The target is the soluble hydrogenase processing peptidase HoxW from Pseudomonadota.

Target sequence: MNARIVLLALGNPERGDDGAGPAVAARLRGRLPAGVALRLCDGDLLGQIETWRDLEALVCVDASAPQGEPGRIRRLDPGADGLFRDISLTSSHGFGLAEALGLARTLGLAPPRVVVYALEGSRFTPGAPLSGAVAAALDGLAARLLDELVRLAAKAPARS

Starting minibinder sequence: MKKISKEKQRIADKAIEKFEAFEERSIKRFKKTAPDDEDLERRLRKLEKIAEKFEKFIDRFLKN

Backbone model:
């Protein structure tokens, strides 16, 4: 059965804090509610858009650029906010999530519910481990993501 | 040809307009921030690859 809800974890695990998405995804593997699929994406957001057509919800998680509070978790609602106006996601170098979501909406492919979680990083050096602040935030981020996905799964009708 | 194909073409034209705006912003940013011409050319080649992927994406959208 195809999942109606996707957790999309963005980032490159080989580039320091850009590995935050994959790292939190690893903590959630095996813990996601029924109807929720986990997808990892390192760079090809255009290919992802086509998979969004029939989703009821898309939850994205990505690292964000330093703003002085490494490890801070922000929940962004792209429909209600000037989409990422004050937050630079690390996957946004080149054609990033903001561009992909805007394109998806123009093409009629965007899911009705989209939520983005940003974990502020501090170090993005190739080969580096996660910074202490980011590593320390992963359990809290996983808990928030799980709560979000459980709420979305409860709202997605399973009654058919 | 088909009614759906004409509507899809209008939608694709809007997506192309958005992508062209993204390209223009990117080129302006690269010209401001690239440390030398070699780095600028490298960034422009990466953008060209993204544009090639976008063109293929639009082709698939119009076929479906």
């Amino acid at each position: 059965m195809n999942a109606r809800i996707v957790l999309l974890a963005l980032g490159n695990p080989e580039r320091g804090d850009d590995g935050a998405g994959p790292a939190v995804a690893a903590r959630l593997r095996g813990r996601l509610p029924a109807g929720v699929a986990l997808r990892l994406c390192d760079g090809d957001l255009l290919g992802q858009i086509e998979t969004w057509r029939d989703l009821e919800a898309l939850v994205c998680v990505d690292a964000s650029a330093p703003q002085g509070e490494p490890g801070r978790i922000r929940r962004l609602d792209p429909g209600a906010d000037g989409l990422f106006r004050d937050i630079s996601l690390t996957s946004s170098h080149g054609f990033g999530l903001a561009e992909a979501l805007g394109l998806a909406r123009t093409l009629g492919l965007a899911p009705p519910r989209v939520v983005v979680y940003a974990l502020e990083g501090s170090r993005f050096t190739p080969g580096a481990p996660l910074s202490g602040a980011v590593a320390a935030a992963l359990d809290g981020l996983a808990a928030r993501l799980l709560d979000e996905l459980v709420r979305l799964a409860a709202k997605a009708p399973a009654r058919s | 040809m088909k009614k759906i194909s004409k509507e899809k073409q209008r939608i694709a034209d809007k997506a192309i307009e958005k992508f062209e705006a993204f390209e223009e912003r990117s080129i302006k940013r690269f010209k401001k921030t690239a440390p030398d011409d070699e780095d600028l050319e490298r960034r422009l080649r990466k953008l060209e690859k993204i544009a090639e992927k976008f063109e293929k994406f639009i082709d698939r959208f119009l076929k479906n």

Every structure and binding outcome here is a computed prediction, and none has been measured.

## Design 1

The starting binder is the first template, the design against which a replacement is judged. What does changing alanine 15 to glutamine, in its first helix, do?

Prediction: The design is predicted to bind far more weakly. Ala15 rests against the target's Leu107, whereas the glutamine version has no reliable bound arrangement. A longer, polar side chain probably fits poorly where a methyl group meets a hydrophobic surface. The template stays.

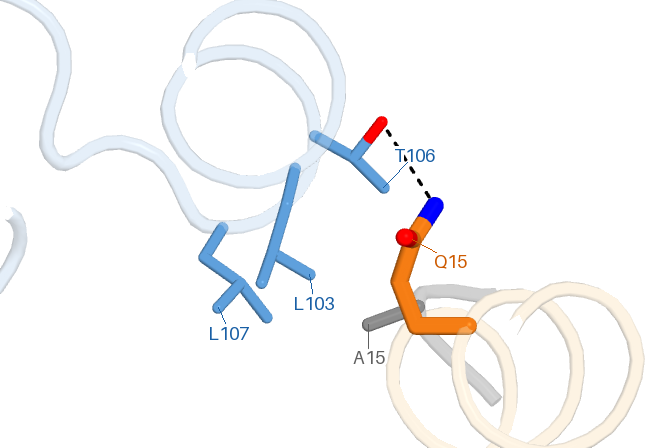
Alanine 15 to glutamine, with the old side chain in gray, the new one in orange, and target residues Leu103, Thr106 and Leu107 in blue. Here and below, any dashes link polar atoms that lie close in one sampled model; some don't hold up in repeat predictions, and the text doesn't count them.

## Design 2

How does the binder respond to changing phenylalanine 57 to alanine in its second helix?

Prediction: It is expected to bind much more weakly. The Phe57 ring lies against target residues Ile49, Glu50, Leu107 and Leu109. With alanine, the complex cannot be modelled with confidence, plausibly because a methyl group leaves this largely hydrophobic patch uncovered. Phe57 is retained.

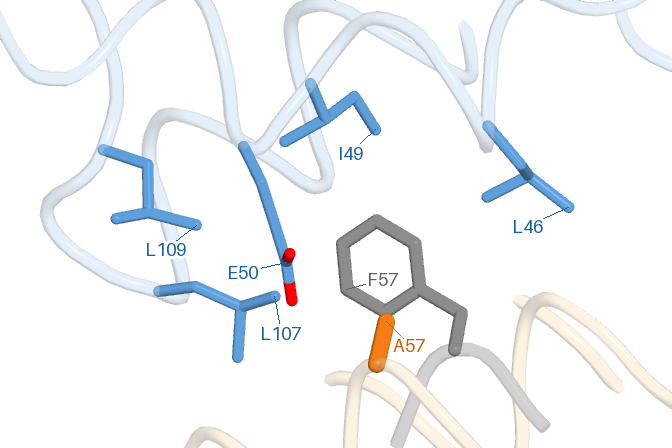
Phenylalanine 57 to alanine, beside target residues Leu46, Ile49, Glu50, Leu107 and Leu109.

## Design 3

What follows from changing the binder's phenylalanine 57 to glycine?

Prediction: This design, too, is predicted to bind far more weakly. Glycine has no side chain to take over the ring's contacts with the target's Ile49, Glu50, Leu107 and Leu109, and no dependable placement emerges. Its flexibility may also loosen the helix, though the alanine result suggests that losing the ring is enough. The template is unchanged.

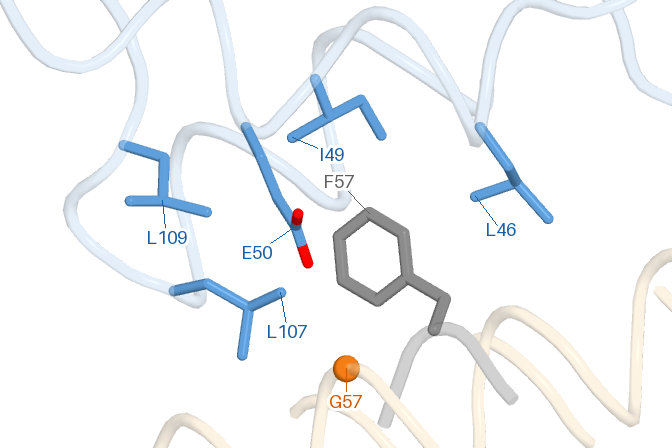
Phenylalanine 57 to glycine, with the target's Leu46, Ile49, Glu50, Leu107 and Leu109.

## Design 4

In the binder's second helix, what is the effect of changing isoleucine 50 to tryptophan?

Prediction: Predicted binding is about the same. Ile50 touches the target's Phe95, in a loop, and tryptophan keeps that contact while also reaching the target's Leu46. There seems to be room for a large ring, but the added contact brings no clear benefit. The template keeps isoleucine.

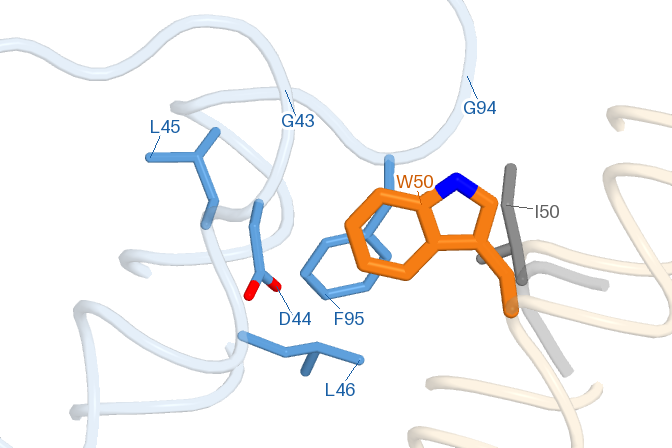
Isoleucine 50 to tryptophan, near target residues including Leu46, Gly94 and Phe95.

## Design 5

Does changing lysine 53 to methionine, also in the binder's second helix, alter binding?

Prediction: The design is expected to bind about as tightly as the template. Lys53 only grazes the target's Leu46, while methionine settles against the target's Asp44. A nonpolar side chain probably gains little beside a charged loop residue. The replacement is not carried forward.

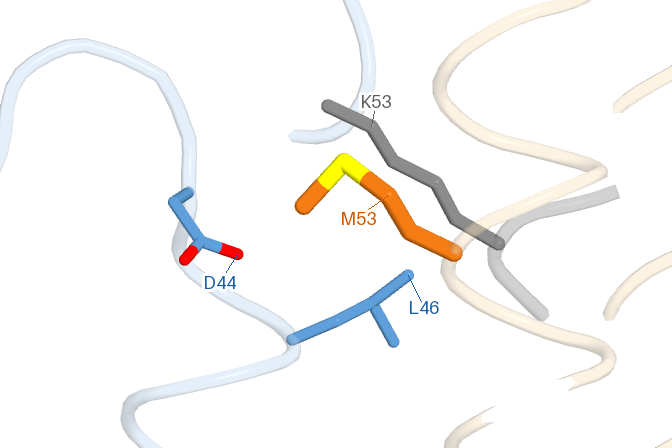
Lysine 53 to methionine, next to the target's Asp44 and Leu46.

## Design 6

Near the end of the binder's second helix, what comes of changing arginine 60 to glutamate?

Prediction: The binder is predicted to bind more weakly. Positively charged Arg60 forms a salt bridge with the target's Glu50. Glutamate carries the same negative charge as that partner and hardly reaches it, so the lost bridge is the likely cause. Arg60 stays.

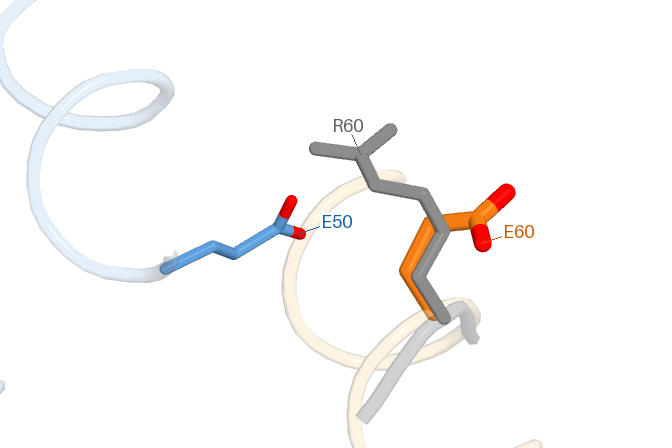
Arginine 60 to glutamate, opposite the target's Glu50.

## Design 7

How does the design fare on changing the binder's isoleucine 50 to leucine?

Prediction: It is predicted to bind more tightly. Both side chains lie against the target's Phe95, so the contacts alone do not explain the gain. Leucine branches farther from the backbone and generally suits a helix better, which may give a fit that neither isoleucine nor bulky tryptophan offers. This design becomes the template.

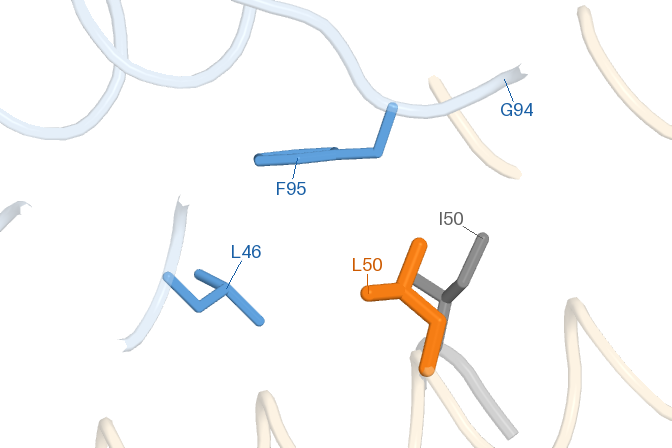
Isoleucine 50 to leucine, beside target residues Leu46, Gly94 and Phe95.

## Design 8

With Leu50 in the template, what does changing arginine 60 to alanine do?

Prediction: The model has it binding much more weakly. The salt bridge to the target's Glu50 disappears, and alanine makes no lasting contact with the target. Since a neutral residue also costs predicted binding, the missing attraction appears to matter even without repulsion. The contacts leave unclear why this drop exceeds the one for glutamate, which was judged against an earlier template. Arginine is kept.

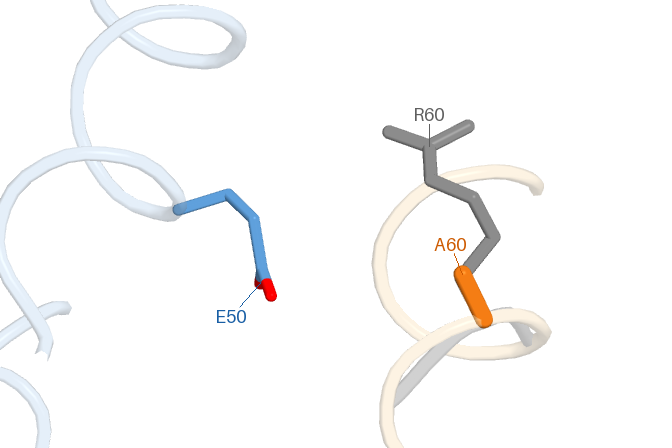
Arginine 60 to alanine, across from the target's Glu50.

## Design 9

In the binder's first helix, what results from changing lysine 18 to phenylalanine?

Prediction: The new design is expected to bind more tightly. Lys18 leans on the target's Thr106, whereas phenylalanine lies along Glu99, Gly102 and Leu103 of the same target helix. Gly102 has no side chain, which probably lets a flat, nonpolar ring sit close to the helix and meet Leu103. Phe18 joins Leu50 in the template.

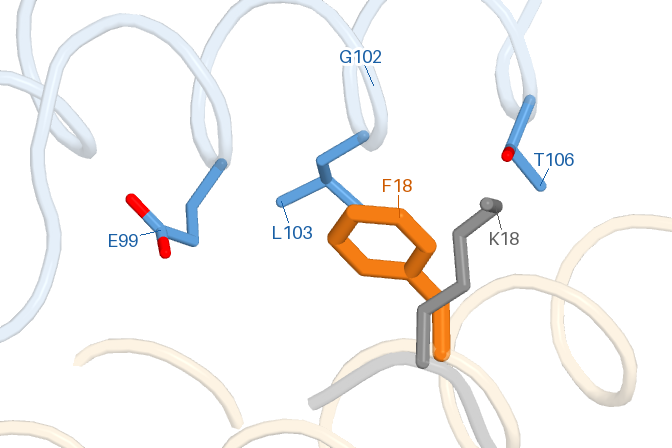
Lysine 18 to phenylalanine, with target residues Glu99, Gly102, Leu103 and Thr106.

## Design 10

What happens on changing the template's phenylalanine 57 to histidine?

Prediction: The result is predicted to bind far more weakly. In this template, Phe57 contacts the target's Leu46, Ile49, Glu50 and Leu107. With histidine, the binder's position on the target becomes uncertain. Histidine is aromatic but smaller and more polar, so a ring alone seems insufficient for this patch. Phenylalanine remains.

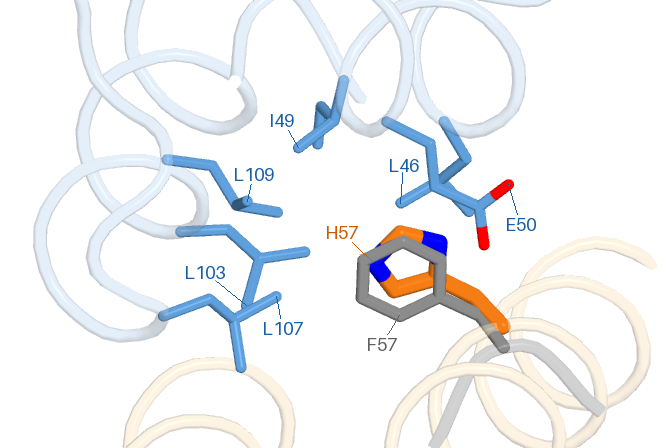
Phenylalanine 57 to histidine, among target residues including Leu46, Ile49, Glu50 and Leu107.

## Design 11

Back in the binder's first helix, what is the outcome of changing alanine 15 to phenylalanine?

Prediction: The binder is expected to bind much more weakly. Ala15 sits against the target's Leu107, and no trustworthy complex is found once a ring takes its place. Polar glutamine and nonpolar phenylalanine both fare badly here, which points to lack of space as the shared problem. The template is left as it is.

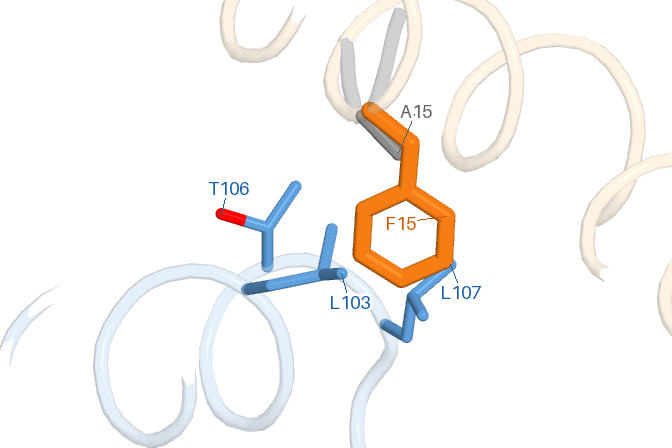
Alanine 15 to phenylalanine, with the variant laid onto the template's pose near the target's Leu103, Thr106 and Leu107.

## Design 12

How does changing the binder's phenylalanine 18 to histidine affect it?

Prediction: It is predicted to bind more weakly. Histidine makes a hydrogen bond to the target's Thr106 but gives up the phenylalanine's contacts with target residues Glu99, Gly102 and Leu103. Like the original lysine, it is a polar residue that engages Thr106, and this seems to be worth less than nonpolar packing along the helix. Phe18 is retained.

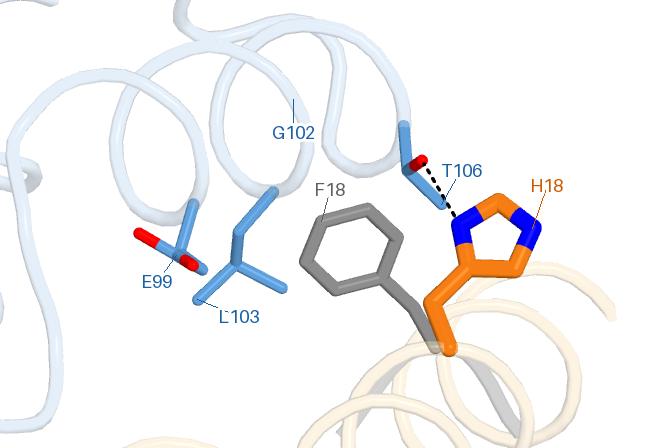
Phenylalanine 18 to histidine, alongside the target's Glu99, Gly102, Leu103 and Thr106.

## Design 13

In the binder's second helix, what does changing phenylalanine 54 to arginine bring?

Prediction: This version is modelled as binding far more weakly. Phe54 nestles against the target's Leu46 and Leu103, while arginine merely brushes Leu46. The binder's Phe19 picks up contacts with both leucines, but that does not make up the loss. A charged group is probably a poor match for this hydrophobic surface. The template keeps Phe54.

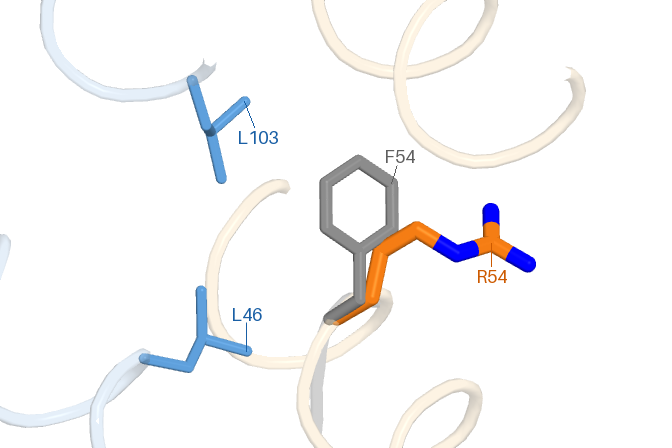
Phenylalanine 54 to arginine, beside target residues Leu46 and Leu103.

## Design 14

What is the effect of changing the binder's alanine 15 to glycine?

Prediction: The design is predicted to bind more tightly. Alanine's contact with the target's Leu107 gives way to only faint contact with Leu103, Thr106 and Leu107. Elsewhere, the binder's Ile58 gains a contact with the target's Leu107, and its Phe61 reaches the target's Leu109. Removing the methyl group may let the binder settle closer, consistent with the poor results for larger residues here. Gly15 enters the template.

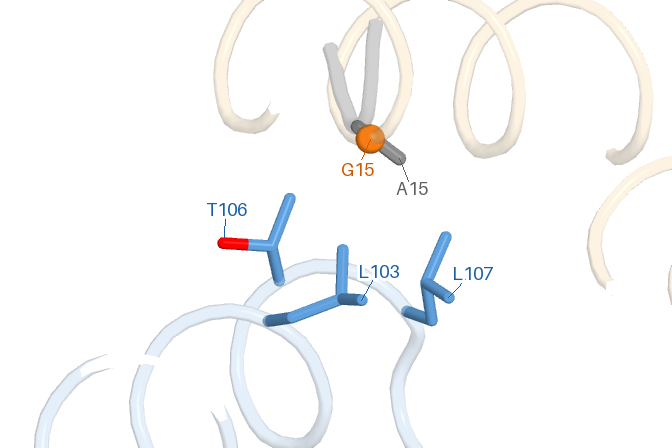
Alanine 15 to glycine, facing the target's Leu103, Thr106 and Leu107.

## Design 15

With Gly15 in the template, what follows from changing phenylalanine 57 to arginine?

Prediction: The binder is expected to bind far more weakly. Phe57 now touches the target's Leu46, Ile49, Glu50, Leu103 and Leu107, and the arginine version yields no convincing bound structure. Arginine could in principle pair with Glu50, but like alanine, glycine and histidine, it apparently cannot stand in for a large hydrophobic ring. The replacement is dropped.

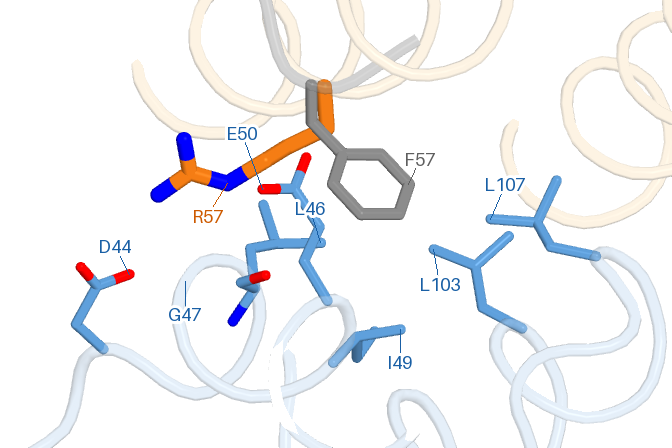
Phenylalanine 57 to arginine, amid target residues including Leu46, Ile49, Glu50, Leu103 and Leu107.

## Design 16

In a loop near the binder's N-terminus, what does changing serine 5 to threonine do?

Prediction: Predicted binding is essentially unchanged. Neither residue makes a persistent contact with the target, so exchanging one small hydroxyl-bearing side chain for another probably leaves the interface undisturbed. Ser5 stays.

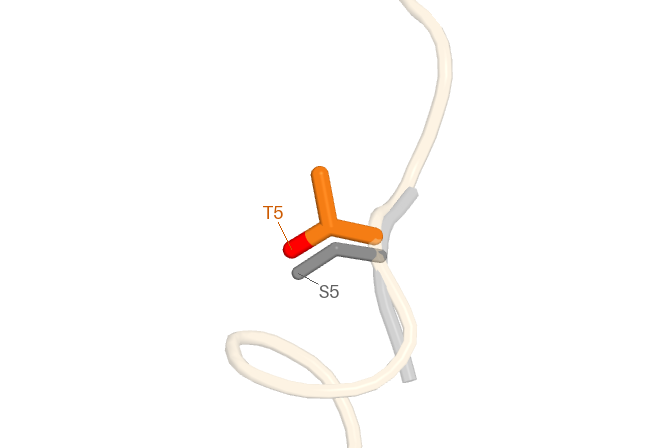
Serine 5 to threonine, with no target residue close enough to be drawn.

## What the predictions favor

The best design overall is design 14, which combines isoleucine 50 to leucine, lysine 18 to phenylalanine and alanine 15 to glycine. It is predicted to bind far more tightly than the starting binder, and its interface is modelled with confidence.

Final sequence: MKKISKEKQRIADKGIEFFEAFEERSIKRFKKTAPDDEDLERRLRKLEKLAEKFEKFIDRFLKN

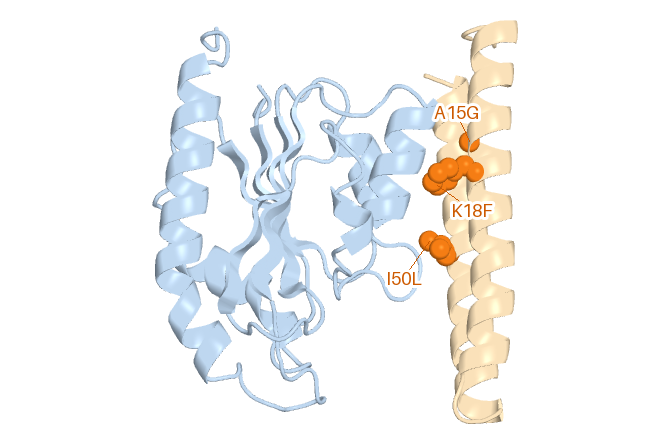
The whole final complex, with the target in pale blue, the binder in pale orange, and the side chains that differ from the start as orange spheres.

The predictions favor hydrophobic cover for the target's Leu46, Ile49, Leu103 and Leu107, supplied chiefly by the binder's Phe54 and Phe57. Binder residues Ile11, Ile58 and Phe61 also meet Leu107, while Phe19 and Phe22 meet the target's Phe95, though none of these was varied.

Around that core, the predictions favor phenylalanine at binder position 18, over the target's Gly102, and leucine at position 50, against Phe95. Position 15 does best with no side chain, and position 60 with an arginine that pairs with the target's Glu50. The replacements tried at positions 5 and 53 make little difference.

The changes to avoid, on these predictions, are small or polar residues at binder position 57, arginine at 54, anything larger than alanine at 15, polar residues at 18, and loss of the salt bridge at 60.